Student: The target is the RNA polymerase sigma factor 70 region 4 type 2 domain-containing protein from Mycobacterium.

Target sequence: MKAQGIEALGALFDRAAVSEALDRLEQSHREVFVRAYCLRWTTRRIAADLNITEPVVKCRLHHALHALRRDLDYLLPHRR

Starting nanobody, numbered sequentially rather than by an antibody scheme: EVQLVESGGGLVQAGGSLRLSCVASGIDFDSENMAWYRQPPGNERDWVATIVFSTTVYADSVKGRFTVSRDNAKNTLYLQMNSLEPEDTATYYCWDDKRDIWGQGTLVTVSS

In silico complex, binder last:
């Protein structure tokens, strides 16, 4: 995700579908995801900004990525 | 060349409102991810708000008071700022993730 940037999702999926998947994230997962992948912040900066620990940041990123992959994976137009 | 130009800054009393604009020139407005940052006098640049696709996310200090939006037909990103406080005094910058470029900034001064 990070190496490809958020723009890559717009190239693979309908923009409305990506936005709906982001909106379905729990707020705590969405705010960490956006800071990491849209704002390109380090986990340390995210932790300081949200007043949480880096392990919590990493855990929330894991859950956010997992949820997004589930919501978007079956929308790919072909194959498995 | 691609440029971002902010406008709409100025002097406003506490409790007031301002609307900032960031106009992109030299490109189709095709970035999915854009943000507003601000730099208070003598301080580092801080993130304010972002719009990614149609999803918006805000810094805790501005939630409920500021709204980011965009009009792709006009190549413009907006920041509506309500209930302004002196702590909101800063130069405001827009940022485009796709090209990693910044505007020149527009100064907002909030008097008590």
């Amino acid at each position: 995700m990070k190496a490809q940037g958020i723009e890559a999702l717009g190239a693979l999926f309908d923009r409305a579908a990506v936005s709906e998947a982001l909106d379905r994230l729990e707020q705590s997962h969405r705010e960490v995801f956006v800071r990491a992948y849209c704002l390109r912040w380090t986990t340390r900066r995210i932790a300081a900004d949200l007043n949480i620990t880096e392990p919590v940041v990493k855990c929330r990123l894991h859950h956010a990525l997992h949820a997004l992959r589930r919501d978007l994976d079956y929308l790919l137009p072909h194959r498995r | 060349e691609v440029q971002l130009v902010e406008s709409g800054g100025g002097l406003v009393q506490a409790g007031g409102s301002l609307r900032l604009s960031c106009v992109a020139s030299g490109i189709d407005f095709d970035s999915e991810n854009m943000a507003w940052y601000r730099q208070p006098p003598g301080n580092e640049r801080d993130w304010v708000a972002t719009i990614v696709f149609s999803t918006t996310v805000y810094a805790d200090s501005v939630k409920g008071r500021f709204t980011v939006s965009r009009d792709n037909a006009k190549n413009t990103l907006y920041l509506q700022m309500n209930s302004l406080e002196p702590e909101d005094t800063a130069t405001y910058y827009c940022w485009d993730d796709k090209r990693d470029i910044w505007g020149q900034g527009t100064l907002v001064t909030v008097s008590s």

All the structures and binding outcomes we discuss are computed predictions, not measurements.

The first trial is D97W/K98F, in the binder's CDR3. Asp97 has a salt bridge and a backbone hydrogen bond to target Arg40, and Lys98 rests against target Glu7. What happens?

Tutor: Predicted affinity falls sharply, and no reliable pose emerges. Two large aromatics may fit poorly beside these charged target residues, though their effects cannot be separated.

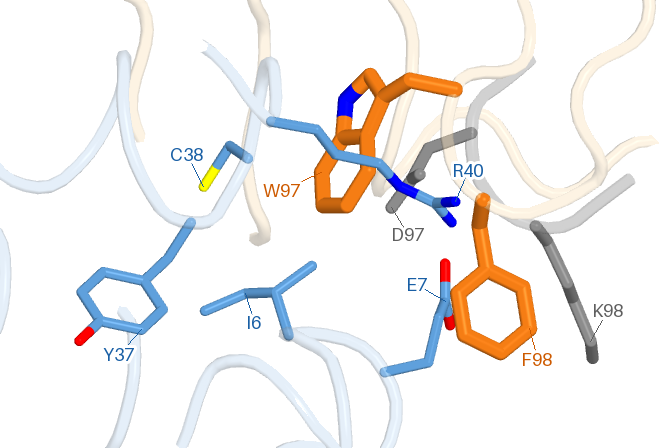
D97W/K98F laid onto the starting pose near target Glu7 and Arg40, with old side chains gray, new ones orange and target residues blue. Only one of the repeated predictions is pictured each time, with dashes for its possible hydrogen bonds; the description keeps to bonds found in a majority of the models.

Student: What about D30E/E32D/F53V? In CDR1, Asp30 grazes target Glu7, while Glu32 contacts Glu7 and pairs with target Arg15. In CDR2, Phe53 covers target Ile6, Leu9, Gly10, Arg15 and Val18.

Tutor: The calculation disfavors it. Neither new acid keeps a steady contact, and Val53 reaches only target Arg15 and Ser19. Shortening both 32 and 53 probably leaves too much of this surface uncovered.

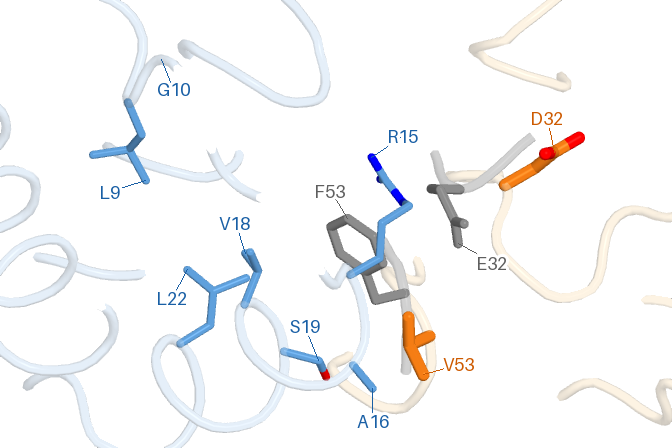
F53V and E32D beside target Arg15, Val18 and Ser19.

Student: E32T/S54P replaces Glu32 again, along with CDR2's Ser54, which hydrogen-bonds to target Ser19 through backbone and side chain. How does it fare?

Tutor: Predicted affinity is far lower, with no dependable placement of the binder. Proline has neither a hydroxyl nor a backbone NH, and threonine cannot form a salt bridge, so either could contribute.

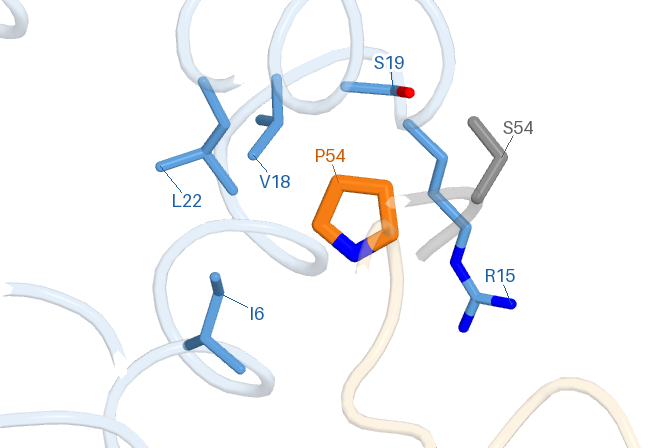
S54P near target Val18, Ser19 and Leu22.

Student: And S54N/D97N, at the binder residues that bond to target Ser19 and Arg40?

Tutor: Predicted affinity is essentially unchanged, so the starting design remains the incumbent. Asn54 keeps the backbone bond to Ser19, and Asn97 hydrogen-bonds to Arg40 in place of the salt bridge. That suggests the charge at 97 is dispensable.

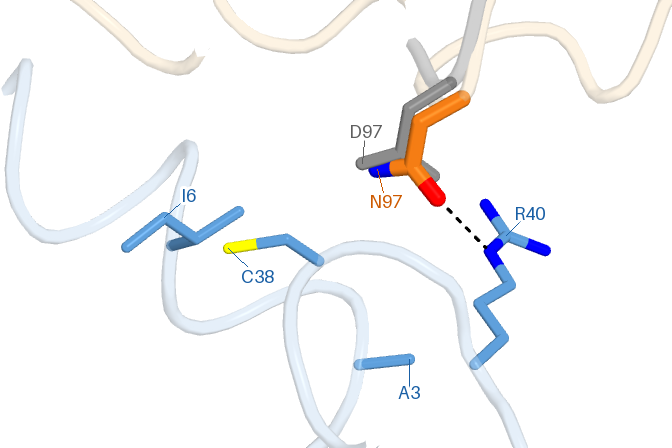
D97N beside target Cys38 and Arg40.

Student: Next is T55N/V57I, in CDR2. Thr55 hydrogen-bonds to target Ser19 and Asp23 and leans on Leu22, while Val57 touches target Val34.

Tutor: The modelled interface deteriorates. Ile57 still meets Val34, but Asn55 holds only Asp23, and binder Ser54 loses its backbone bond to Ser19. Threonine may suit this helix because it offers a hydroxyl and a methyl in little space.

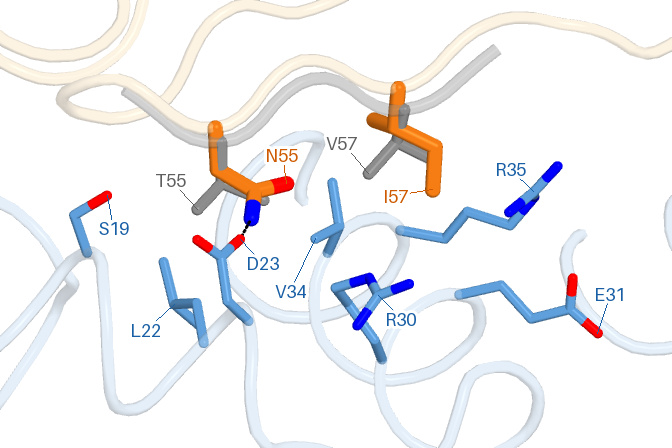
T55N/V57I with target Ser19, Leu22, Asp23 and Val34.

Student: What does F53L/T55W do? It alters both the binder's ring over target Val18 and its hydroxyl by target Ser19 and Asp23.

Tutor: It lowers predicted affinity greatly, leaving no trustworthy pose to inspect. Tryptophan may be too bulky for threonine's polar niche, but the leucine could also matter.

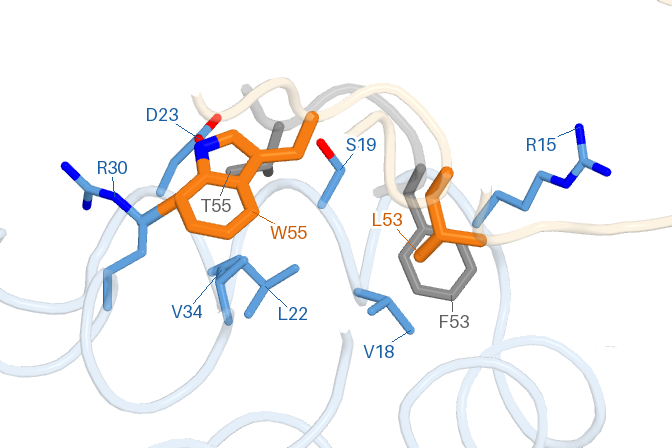
F53L/T55W near target Val18, Ser19 and Asp23.

Student: S54E/T55Y changes the neighboring binder residues that both bond to target Ser19. What follows?

Tutor: Predicted affinity falls. Glu54 retains just the backbone bond to Ser19. Tyr55 lies against target Asp23 and hydrogen-bonds to target Arg30, which apparently does not repay the loss of the bonds made by the small hydroxyl residues.

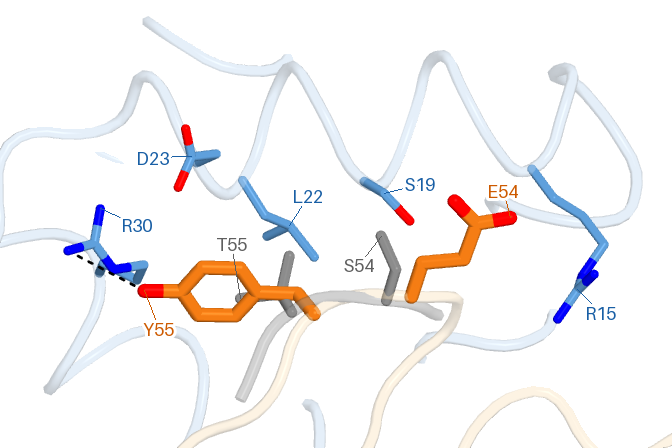
S54E/T55Y with target Ser19, Asp23 and Arg30.

Student: How about F53H/D97Q? Binder Phe53 sits on the target patch from Ile6 to Val18, and Asp97 pairs with target Arg40.

Tutor: This pair is strongly disfavored by the calculation, and the pose is uncertain. Since an amide at 97 is tolerated in S54N/D97N, I suspect the polar histidine on a largely nonpolar patch, although glutamine's extra length could matter too.

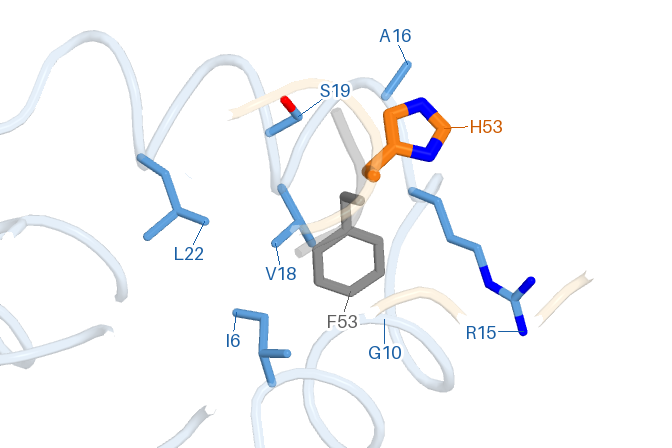
F53H near target Ile6, Gly10, Arg15 and Val18.

Student: T50R/Y58V is in CDR2. Thr50 only brushes target Val34 and Leu39, and Tyr58 hardly reaches target Arg35. What is predicted?

Tutor: A steep fall in predicted affinity, without a credible pose. Arginine would bring a long, charged chain to a hydrophobic spot, and losing Tyr58 might disturb the nanobody itself.

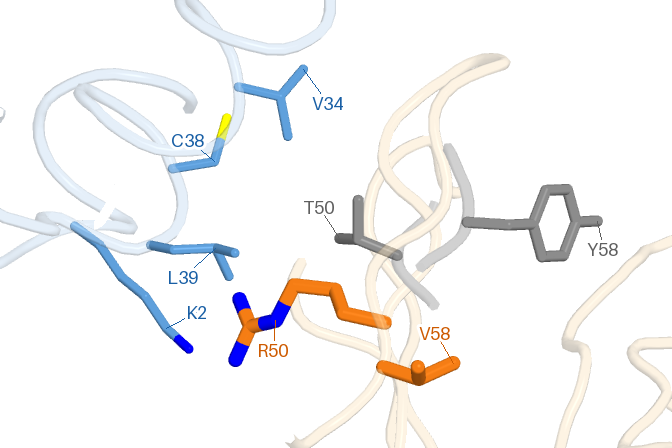
T50R/Y58V with target Val34, Cys38 and Leu39.

Student: Then N33D/D97A? Asn33, in CDR1, touches target Ile6 and Cys38 and hydrogen-bonds to the Cys38 backbone. Asp97 has its salt bridge to target Arg40.

Tutor: Predicted affinity is lower. Asp33 trades those contacts for a salt bridge with target Arg15, and binder Glu32 lets go of target Glu7. Ala97 keeps the backbone bond to Arg40. A likely cause is that aspartate lacks asparagine's side-chain hydrogen-bond donor.

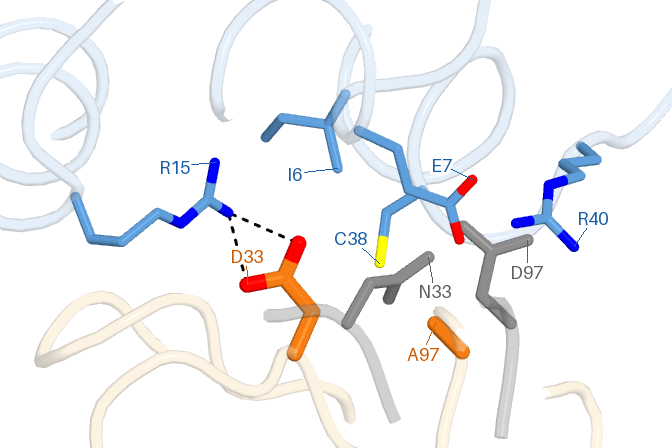
N33D/D97A among target Ile6, Arg15, Cys38 and Arg40.

Student: What about E32I/F53I/K98R? Binder Glu32 pairs with target Arg15 but lies near the like charge of target Glu7. Phe53 covers the patch around target Val18, and Lys98 touches Glu7.

Tutor: Predicted affinity rises, and this becomes the incumbent. Ile32 lies against target Ile6, Glu7 and Arg15, Ile53 meets target Arg15, Val18 and Ser19, and Arg98 forms a salt bridge with Glu7. Binder Asp30 also gains a backbone bond to Arg15. Replacing repulsion near Glu7 with nonpolar packing plausibly helps, but no single mutation can take the credit.

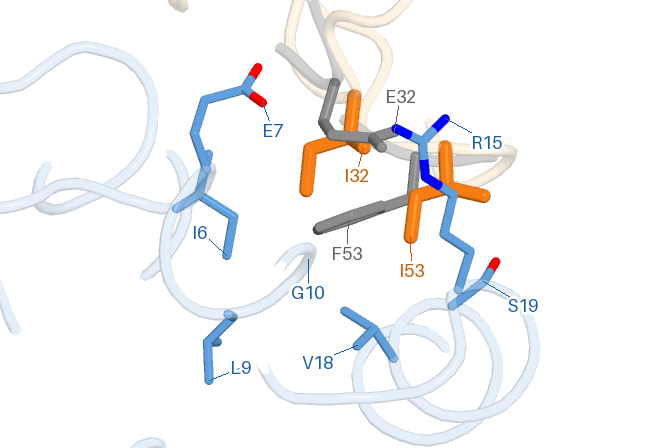
F53I and E32I with target Ile6, Glu7, Arg15 and Val18.

Student: On that design comes A35V/T55S. Ala35, in CDR1, has no stable contact, while Thr55 bonds to target Ser19 and Asp23 and touches Leu22.

Tutor: The modelled interface deteriorates. Val35 reaches target Leu39, and Ser55 preserves the hydrogen bonds but loses Leu22. Threonine's methyl may be missed, or valine may crowd its neighbors.

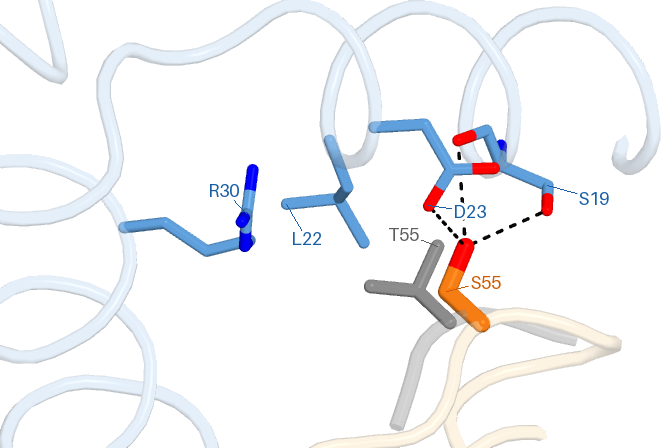
T55S beside target Ser19, Leu22 and Asp23.

Student: And I53F/R98Y? Binder Ile53 contacts target Arg15, Val18 and Ser19, and Arg98 pairs with target Glu7.

Tutor: Predicted affinity falls below the incumbent's. Tyr98 touches Glu7 without a salt bridge. Phe53 regains target Ile6 and Gly10, but binder Ile32 loses its Arg15 contact and its backbone bond to Glu7. The ring may compete with Ile32 for space, and the lost positive charge may also count.

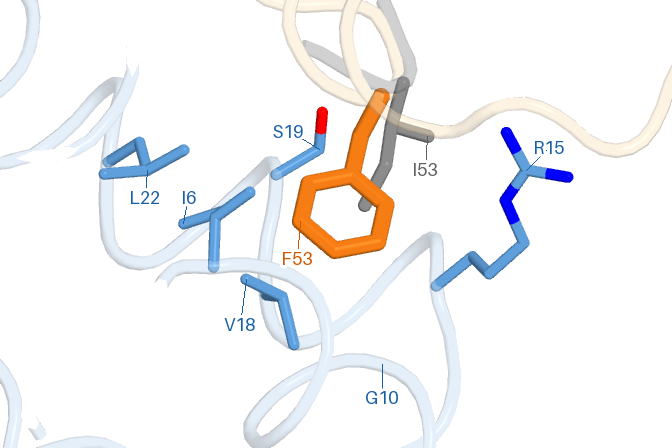
I53F near target Ile6, Gly10, Arg15 and Val18.

Student: What happens with T50I/D97G? Binder Thr50 now rests on target Val34, and Asp97 pairs with target Arg40 while sitting near the negative charge of target Glu7.

Tutor: The modelled interface improves, and both mutations are carried forward. Ile50 spans target Val34, Cys38 and Leu39, and Gly97 makes a backbone bond to Arg40. Binder Tyr37 and Trp95 also settle on Leu39, with Tyr37 hydrogen-bonding to target Trp41. Fuller hydrophobic packing and less repulsion probably outweigh the lost salt bridges, including that of binder Arg98 to Glu7.

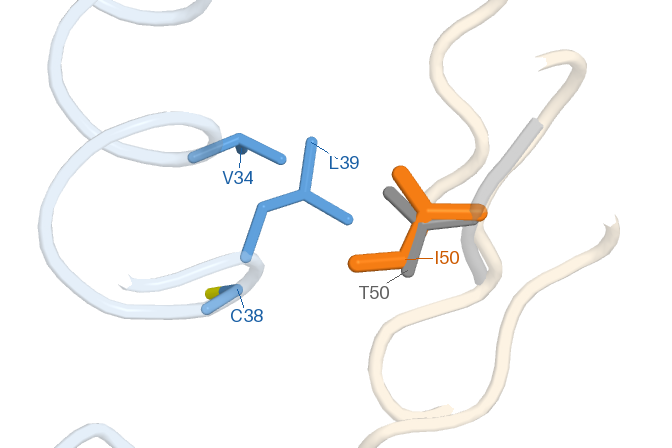
T50I with target Val34, Cys38 and Leu39.

Student: Next is N33Y/G97Y. Binder Asn33 contacts target Ile6 and bonds to the Cys38 backbone, and Gly97 has its backbone bond to target Arg40.

Tutor: Predicted affinity is much lower, and the binder has no convincing position. Two large rings may not fit where small residues lie close to the target.

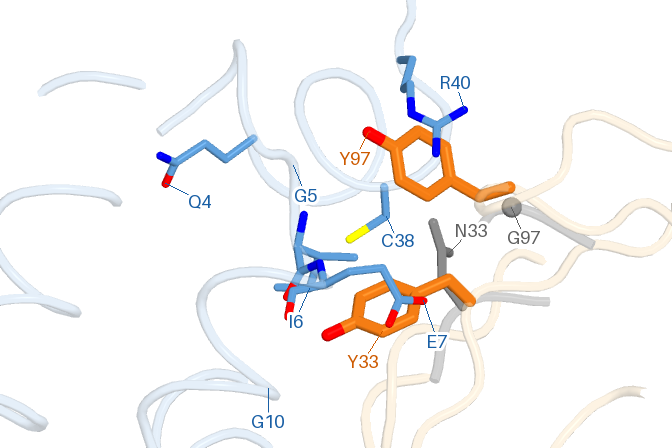
N33Y/G97Y laid onto the incumbent's pose near target Ile6, Cys38 and Arg40.

Student: How does D30G/I50W fare? Binder Asp30 has a backbone bond to target Arg15, and Ile50 covers target Val34, Cys38 and Leu39.

Tutor: The calculation heavily disfavors it and gives no reliable complex. Tryptophan probably overfills the space isoleucine occupies, while glycine may loosen CDR1.

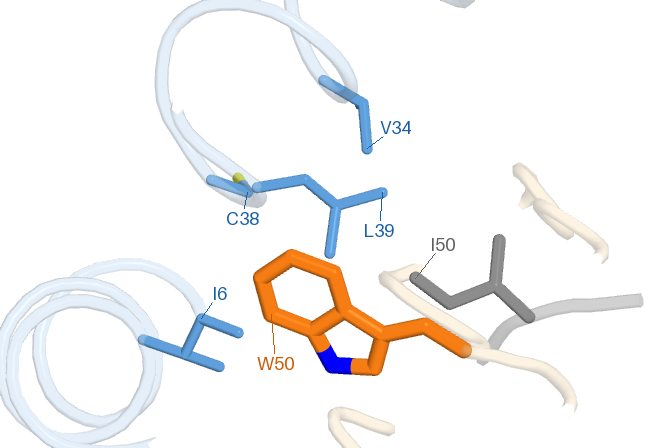
I50W near target Val34, Cys38 and Leu39.

Student: And I32F/R99H? Binder Ile32 lies on target Ile6, Glu7 and Arg15, with a backbone bond to Glu7. Arg99, in CDR3, has no lasting contact.

Tutor: Predicted affinity is higher, making this the incumbent. Phe32 loses the backbone bond but keeps the packing and adds target Gly10, where the absence of a side chain may leave room for a ring. His99 also lacks a steady contact, so the contacts point to Phe32, though the trial does not isolate it.

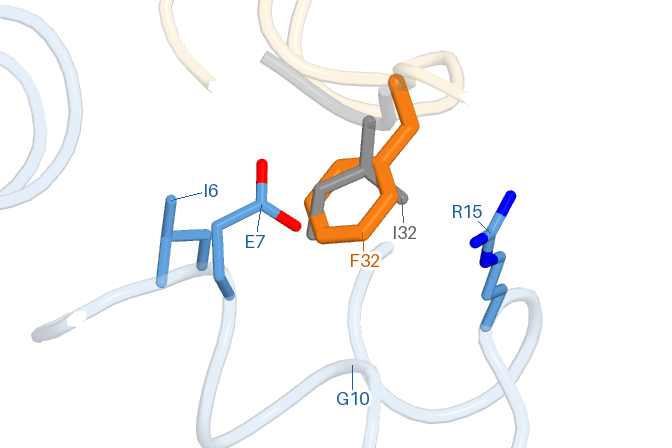
I32F with target Ile6, Glu7, Gly10 and Arg15.

Student: Which design is best overall?

Tutor: That one, with predicted affinity far above the starting design's and a confidently modelled interface. It carries E32F/T50I/F53I/D97G/K98R/R99H.

Final sequence: EVQLVESGGGLVQAGGSLRLSCVASGIDFDSFNMAWYRQPPGNERDWVAIIVISTTVYADSVKGRFTVSRDNAKNTLYLQMNSLEPEDTATYYCWDGRHDIWGQGTLVTVSS

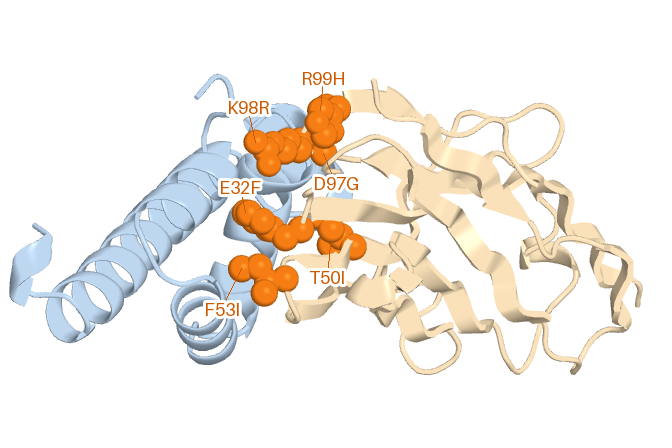
The final complex, with the target pale blue, the binder pale orange and side chains that differ from the start as orange spheres.

Student: So what does this target want from a binder?

Tutor: The predictions favor well-sized nonpolar side chains on two patches. Binder Phe32 and Ile53 cover the surface around target Ile6, Gly10, Arg15 and Val18. Binder Ile50 covers target Val34, Cys38 and Leu39, supported by the binder's Tyr37, Trp47, Val52, Val57 and Trp95.

They also favor compact polar residues: binder Asn33 for the target's Cys38 backbone, Ser54 for target Ser19, and Thr55 for target Ser19, Leu22 and Asp23. Near target Glu7 and Arg40, the preferred design has a small, neutral residue at 97 and arginine at 98.

The calculation disfavors variants with aromatics at binder positions 33, 55 or 97, aspartate at 33, arginine or tryptophan at 50, histidine at 53, or proline at 54. Because every trial combines mutations, these preferences are inferences, but together the predictions favor close packing and preserved hydrogen bonds over keeping every salt bridge.